Changes to a minibinder against a BrnT family toxin

The target is a BrnT family toxin from Spirochaetales.

Target sequence: MEFEWDDNKDFINTVKHGISFVETKMVFVDPLRVDIFDREHSDGEERWKVFGFAGGVLIVVSCTMDGNVIRIIFARKLTKKETEAYYYGYY

Starting minibinder sequence: QSNKEILSLAQEKEVLADALANIGAFAKKLFGGETTPESQFAFLEYLGEAGGKIDDPELKQILLDHSTAIYRAMKALDPEFAEKDDKANLQ

Backbone model:
């Protein structure tokens, strides 16, 4: 499993959300992660939203998955509504 | 898939110095009420570009601290920006 990202987006994601893209890697080893296909943003490549824990915080990661390569696009903490959906299984 | 240019440490220090000066100038406009949400988003994009060029962890942390402060000031001082930014972050 290999990760890549745009360093510019990594910087601003850290400014806005306090989460660097290197920190998001932990979500992909979370056995309780939830992967949701993002049909609306999938145009020529498969876009996914991955929900799970990183550093004790529940986050969502927007990424593409292509073979063994995961490209991180965006990450943030879950909203209250999203946290409820995660725990109650409302996907 | 950016073709990231590799900078020397001296060049990274120049990027940092320029970015800090631009933060100071933008802060004067922001506190003076002379910015728009559009100019605030454009400035965040600029900060992402500057931060993405810096690999040295100490230099990057200096820019992160100052960038985070100005981002938080944007949200505290401009409710229209804060609303637009909150919506953008949920997409």
């Amino acid at each position: 499993m290999e990760f890549e990202w745009d360093d510019n987006k990594d910087f601003i994601n850290t400014v806005k959300h306090g989460i660097s893209f290197v920190e998001t890697k932990m979500v992909f080893v979370d056995p309780l992660r939830v992967d949701i296909f993002d049909r609306e943003h999938s145009d020529g490549e498969e876009r996914w939203k991955v929900f799970g824990f990183a550093g004790g915080v529940l986050i969502v990661v927007s990424c593409t998955m292509d073979g063994n390569v995961i490209r991180i696009i965006f990450a943030r903490k879950l909203t209250k509504k999203e946290t409820e959906a995660y725990y109650y299984g409302y996907y | 898939q950016s073709n990231k240019e590799i900078l020397s440490l001296a060049q990274e220090k120049e990027v940092l110095a320029d970015a800090l000066a631009n933060i100071g100038a933008f802060a004067k406009k922001l506190f003076g009420g002379e910015t728009t949400p559009e100019s605030q988003f454009a400035f965040l994009e600029y900060l992402g570009e500057a931060g993405g060029k810096i690999d040295d962890p100490e230099l990057k942390q200096i820019l992160l601290d100052h960038s985070t402060a100005i981002y938080r000031a944007m949200k505290a001082l401009d409710p229209e920006f804060a609303e637009k930014d909150d919506k953008a972050n949920l997409q």

All structures and binding effects described here are computed predictions, not experimental findings.

1. The first design makes the changes G51M/N89W in the starting sequence, which serves as the baseline. Binder G51 grazes target F11, while binder N89 hydrogen-bonds to target K16, rests against H17 and makes a backbone hydrogen bond with R76. When the pair is introduced, predicted binding declines sharply. No reliable bound arrangement emerges. Losing the asparagine's polar contacts is a plausible cause, but so is added bulk at position 51.

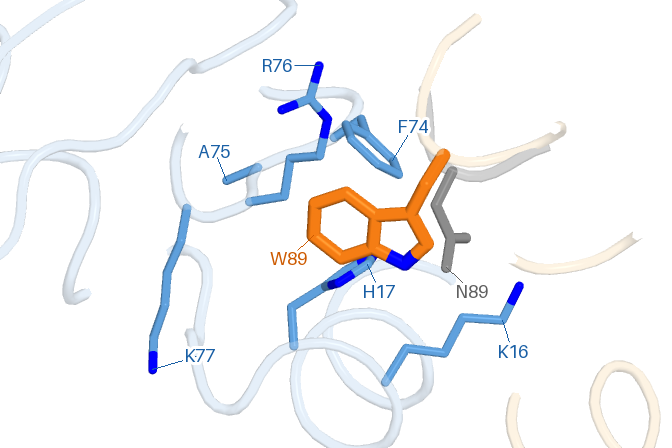
N89W, with the variant laid onto the earlier design's pose, showing the old side chain in gray, the new one in orange and target K16, H17, F74, A75, R76 and K77 in blue. These views use one predicted model apiece and draw its polar contacts as dashes; the discussion ignores those that don't recur across predictions.

2. In L47F/N89Q, a binder leucine at the edge of target F11 becomes aromatic, and the amide that bonds to target K16 gains a methylene. The result is predicted to be a much looser binder than the baseline. Binder F47 lies against target F11, and Q89 keeps the contacts with target H17 and R76 but lacks the bond to K16. Amide reach may matter, although neither change is isolated.

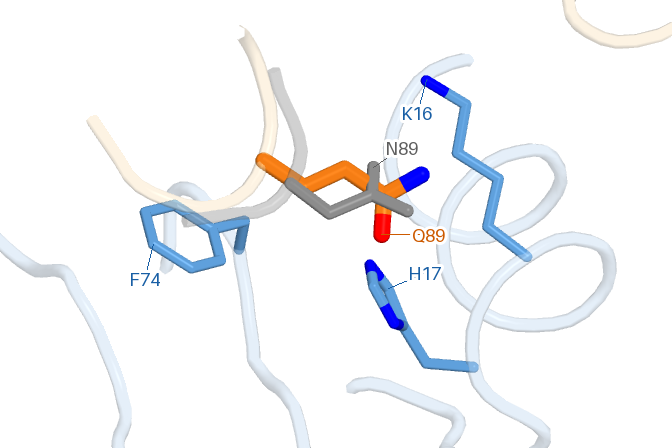
N89Q beside target K16, H17 and F74.

3. Binder K60 lies against target F11, and binder N89 meets target K16, H17 and R76. Were the binder to take on K60L/N89R, the expected result would be a large loss of binding. The complex cannot be modelled with confidence. An arginine near target K16 and R76 may be repelled, though the change at position 60 could contribute.

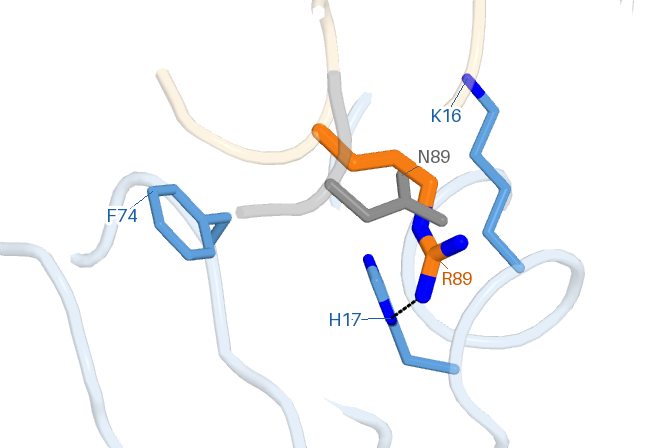
N89R beside target K16, H17 and F74.

4. Y71F removes the hydroxyl from a binder ring that rests on target V15 and K16. When it enters the baseline, predicted binding holds steady, and the change is not kept. Phenylalanine retains both contacts, suggesting that the ring does the packing and the hydroxyl adds little.

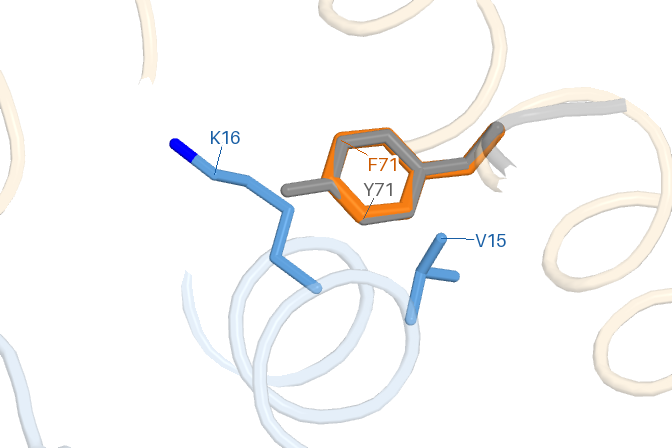
Y71F with target V15 and K16.

5. L47Y alters a leucine in the binder's second helix that only brushes target F11. This design is modelled as a far looser binder than the baseline. Tyrosine touches F11 just as lightly, so the contacts do not explain the loss. A larger, more polar side chain may fit poorly among the binder's own helices.

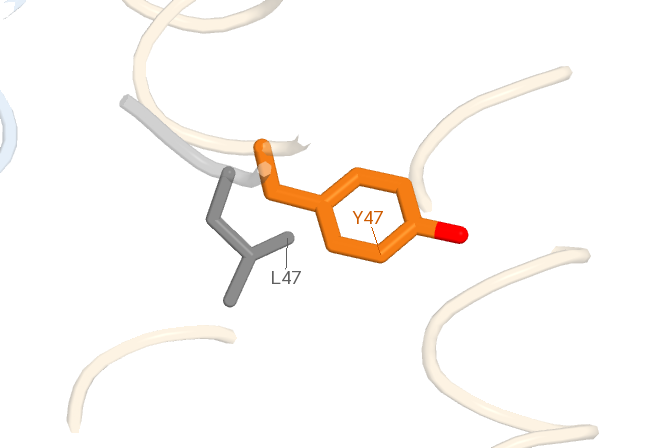
Close-up of L47Y in the binder.

6. Binder L44, also in the second helix, sits against target I12. Were it replaced through L44I, no appreciable change in binding would be expected, so leucine stays. Isoleucine reaches target K16 as well as I12, but the two hydrophobic isomers appear to serve about equally.

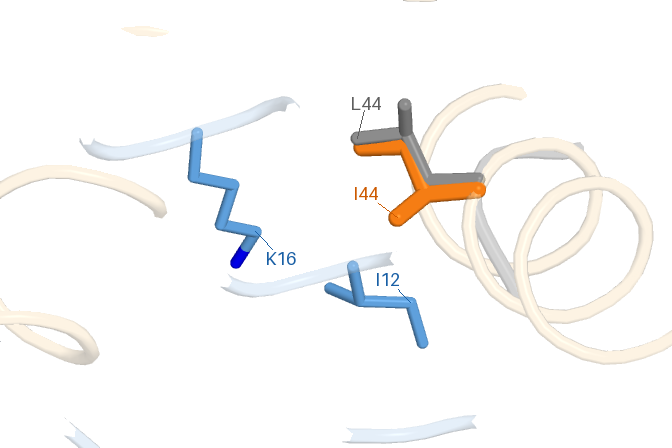
L44I with target I12 and K16.

7. E49D/Y71R shortens a binder glutamate that skims target N8 and replaces the ring covering target V15 and K16. When both are introduced, predicted binding falls steeply. The binder finds no dependable placement. Arginine would exchange aromatic packing for a positive charge beside target K16, a likely penalty that cannot be separated from the effect of E49D.

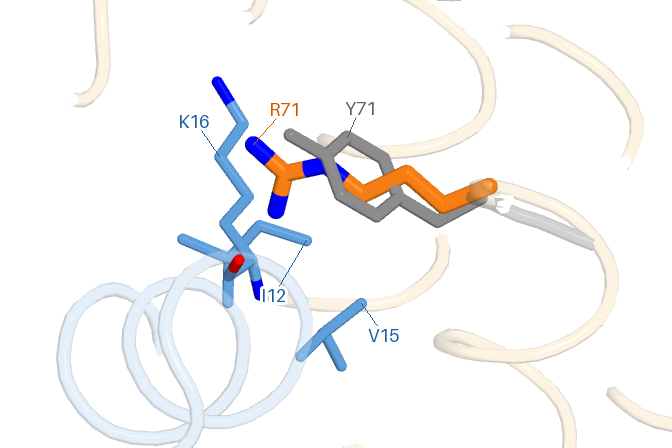
Y71R, with the variant laid onto the earlier design's pose, near target I12, V15 and K16.

8. L64I/A88E changes a third-helix leucine lying on target F11 and T14, and a fourth-helix alanine with no lasting target contact. The resulting design is predicted to bind more tightly and becomes the baseline. Binder I64 keeps both contacts, and E88 just reaches target K16. A better hydrophobic fit or attraction between glutamate and lysine could account for the gain, as could both.

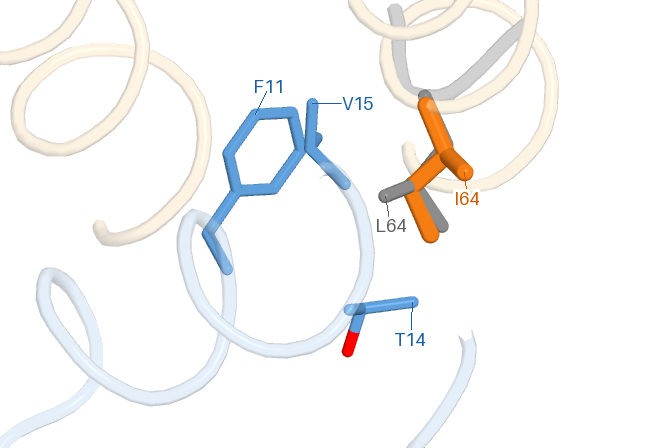
L64I with target F11, T14 and V15.

9. In this baseline, binder L47 lightly touches target F11 and I12, and binder T68 grazes target V15. Adopting L47A/T68P would bring a severe loss of predicted binding. No credible complex is obtained. Proline probably disrupts the third helix, which carries much of the interface, and alanine may leave a gap in the packing.

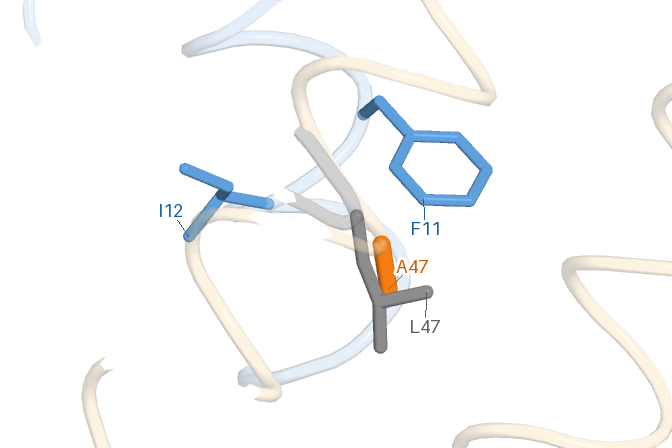
L47A with target F11 and I12.

10. Y71N/D85L replaces the binder ring on target V15 and K16, along with the aspartate that forms a salt bridge to K16. When these changes are made, modelled binding declines greatly. The bound position is left uncertain. Removing both a packing partner and a countercharge from one target lysine is a likely cause, though their shares are unknown.

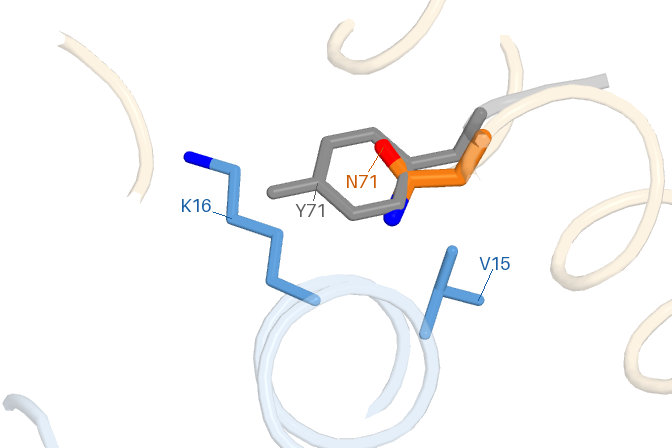
Y71N with target V15 and K16.

11. G52L adds a side chain where the binder's second helix passes close to target D7, N8 and F11. The design is a much looser binder than the baseline in the prediction. Binder L52 presses on target D7, while the salt bridge from binder K4 to D7 and the hydrogen bond from binder N89 to target K16 both disappear. The added bulk seems to shift the binder enough to disturb both ends of the interface.

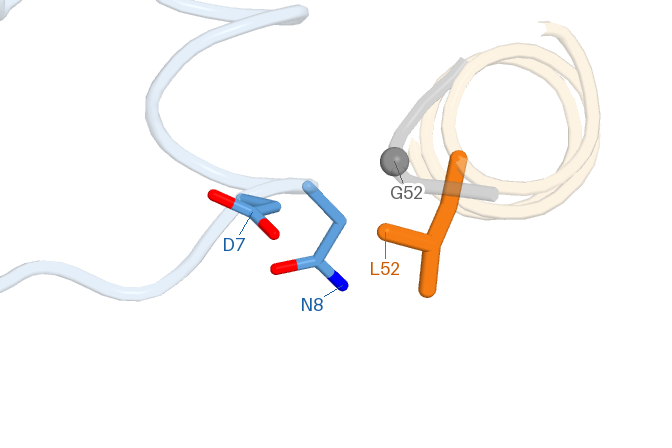
G52L with target D7 and N8.

12. Binder L47 brushes target F11 and I12, and binder G52 skims target D7, N8 and F11. Were the binder to acquire L47Y/G52F, a large loss of binding would be expected. The model settles on no trustworthy arrangement. This agrees with the separate results for L47Y and G52L, and suggests that there is little room for large rings here.

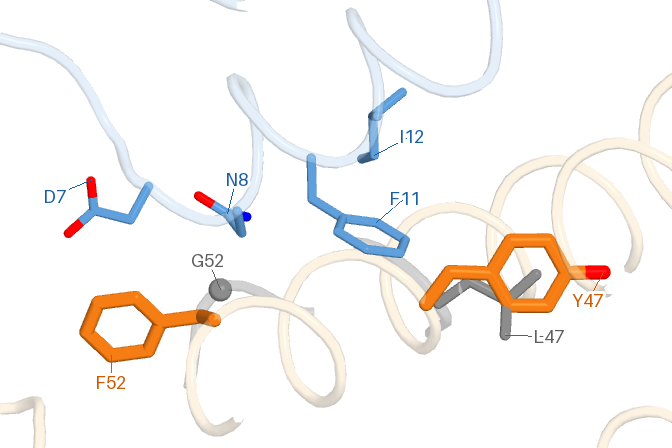
G52F and L47Y with target D7, N8, F11 and I12.

13. K29A trims a lysine in the binder's first helix that has no persistent contact with the target. When it is introduced, predicted binding improves, and the baseline now carries K29A/L64I/A88E. Alanine makes no persistent contact either, so the interface offers no direct explanation. Its strong helix propensity, or the removal of a positive charge, may help indirectly.

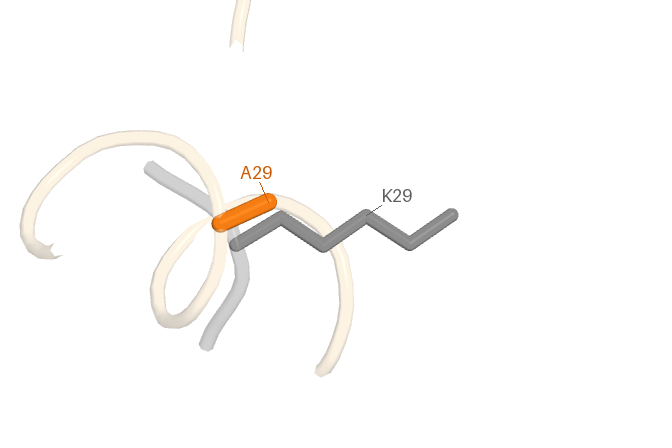
Close-up of K29A in the binder.

14. L44I/I70V changes a binder leucine now only lightly touching target I12 and K16, and an isoleucine without a regular target partner. The design is computed to bind about as tightly as the baseline and is set aside. Binder I44 sits more firmly on both target residues, while V70 gains no contact. Closer packing at position 44 again brings no evident benefit.

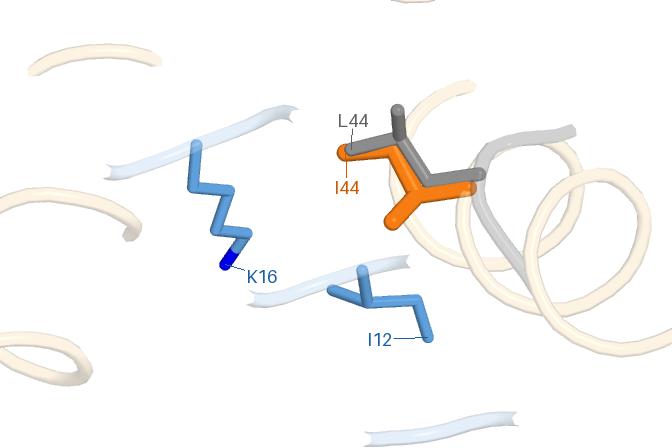
L44I near target I12 and K16.

15. G24A/L44I pairs the same change beside target I12 and K16 with one at a first-helix glycine that does not engage the target. Taking on both would leave predicted binding essentially unchanged, and neither is kept. Binder I44 again rests on both target residues, and A24 remains unengaged. Any helix stabilization from alanine appears too small to matter in this pairing.

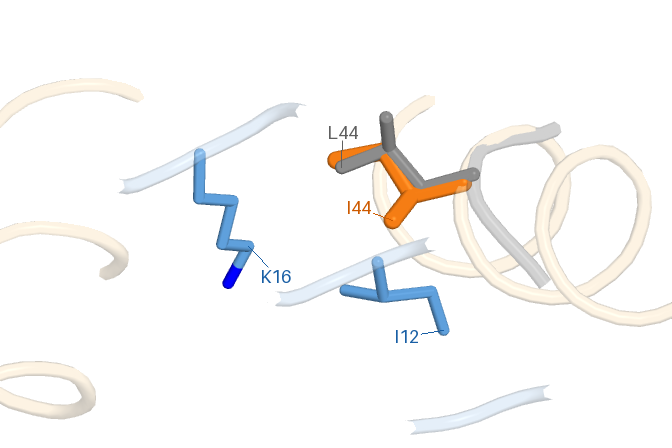
L44I alongside target I12 and K16.

16. S67V replaces a small third-helix residue nestled against target F11 and V15. When valine is introduced, predicted binding declines. Both contacts persist, but binder I64 no longer lies against target T14. The branched side chain may be too wide for this spot, nudging the helix away despite its hydrophobic match to the surface.

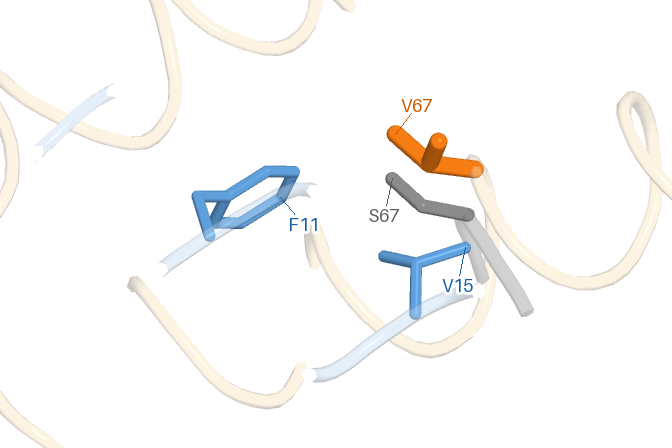
S67V with target F11 and V15.

17. T68L enlarges a binder threonine that only just meets target V15. The result is expected to be about as tight a binder as the baseline, which stays in place. Binder L68 and I64 now both pack against V15, while binder Y71 loses that contact. Packing appears to be redistributed with no net benefit.

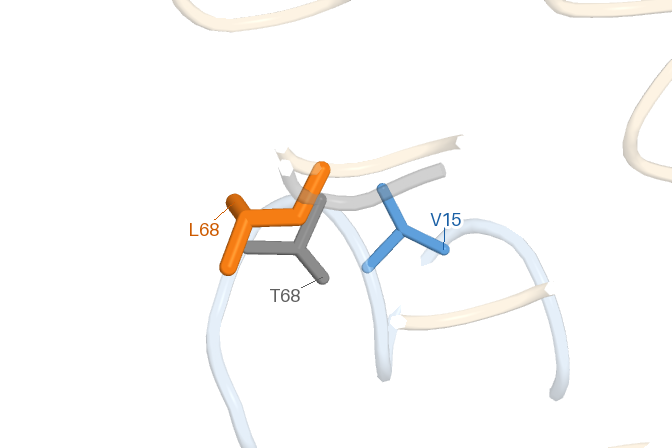
T68L with target V15.

18. Neither binder A10, in the first helix, nor K84, in the fourth, has a stable target contact. Were the binder to take on A10D/K84L, the predicted result would be a loss of binding. The new residues also lack such contacts, leaving the cause unclear. Aspartate's low helix propensity or the shift in overall charge might be responsible.

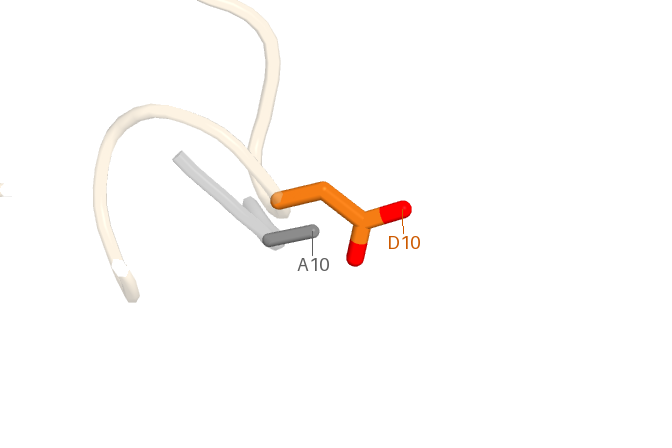
Close-up of A10D in the binder.

19. E49R reverses the charge of a second-helix residue that grazes target N8. When it is introduced, computed binding holds steady, and the change is not carried forward. Arginine makes the same glancing contact, which suggests that the sign of the charge matters little beside this neutral target residue.

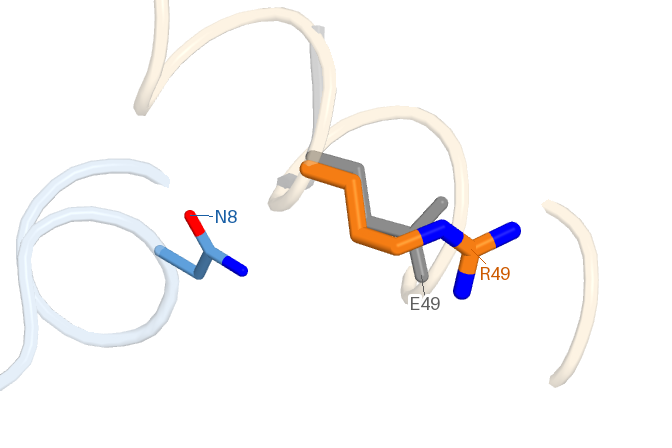
E49R with target N8.

The best design overall is design 13, which carries K29A/L64I/A88E. It is predicted to bind far better than the starting minibinder, and its interface is modelled with confidence.

Final sequence: QSNKEILSLAQEKEVLADALANIGAFAKALFGGETTPESQFAFLEYLGEAGGKIDDPELKQILIDHSTAIYRAMKALDPEFAEKDDKENLQ

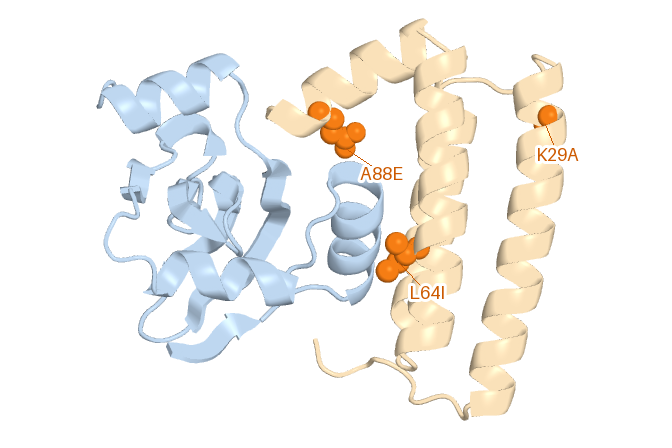
The whole final complex, with the target in pale blue, the binder in pale orange and the side chains that differ from the start as orange spheres.

The predictions favor a binder that lays its third helix along target F11, T14, V15 and K16. Binder K60, L63, I64 and S67 gather around F11, with aliphatic surface at the first three positions and a small side chain preferred at 67. Position 71 is well served by an aromatic ring, either tyrosine or phenylalanine, over target V15 and K16.

Polar contacts flank this patch. Binder K4 supplies a positive charge for target D7, and binder D85 a negative one for target K16, with binder E88 nearby. The short amide residue at binder position 89 engages target K16, H17 and R76. Every design that replaces D85 or N89 fares much worse in the predictions, though each carries a second change. Likewise, I64 and E88 are supported only as a pair, whereas alanine at 29 is favored on its own, away from the interface.

The predictions disfavor bulk at binder position 52, tyrosine at 47 and valine at 67. On the weaker evidence of paired changes, they also disfavor proline in the third helix and new positive charge near target K16. Extra packing at positions 44 and 68 is tolerated without predicted gain, so the favored course is to preserve the close fit around target F11 and the polar contacts on either side.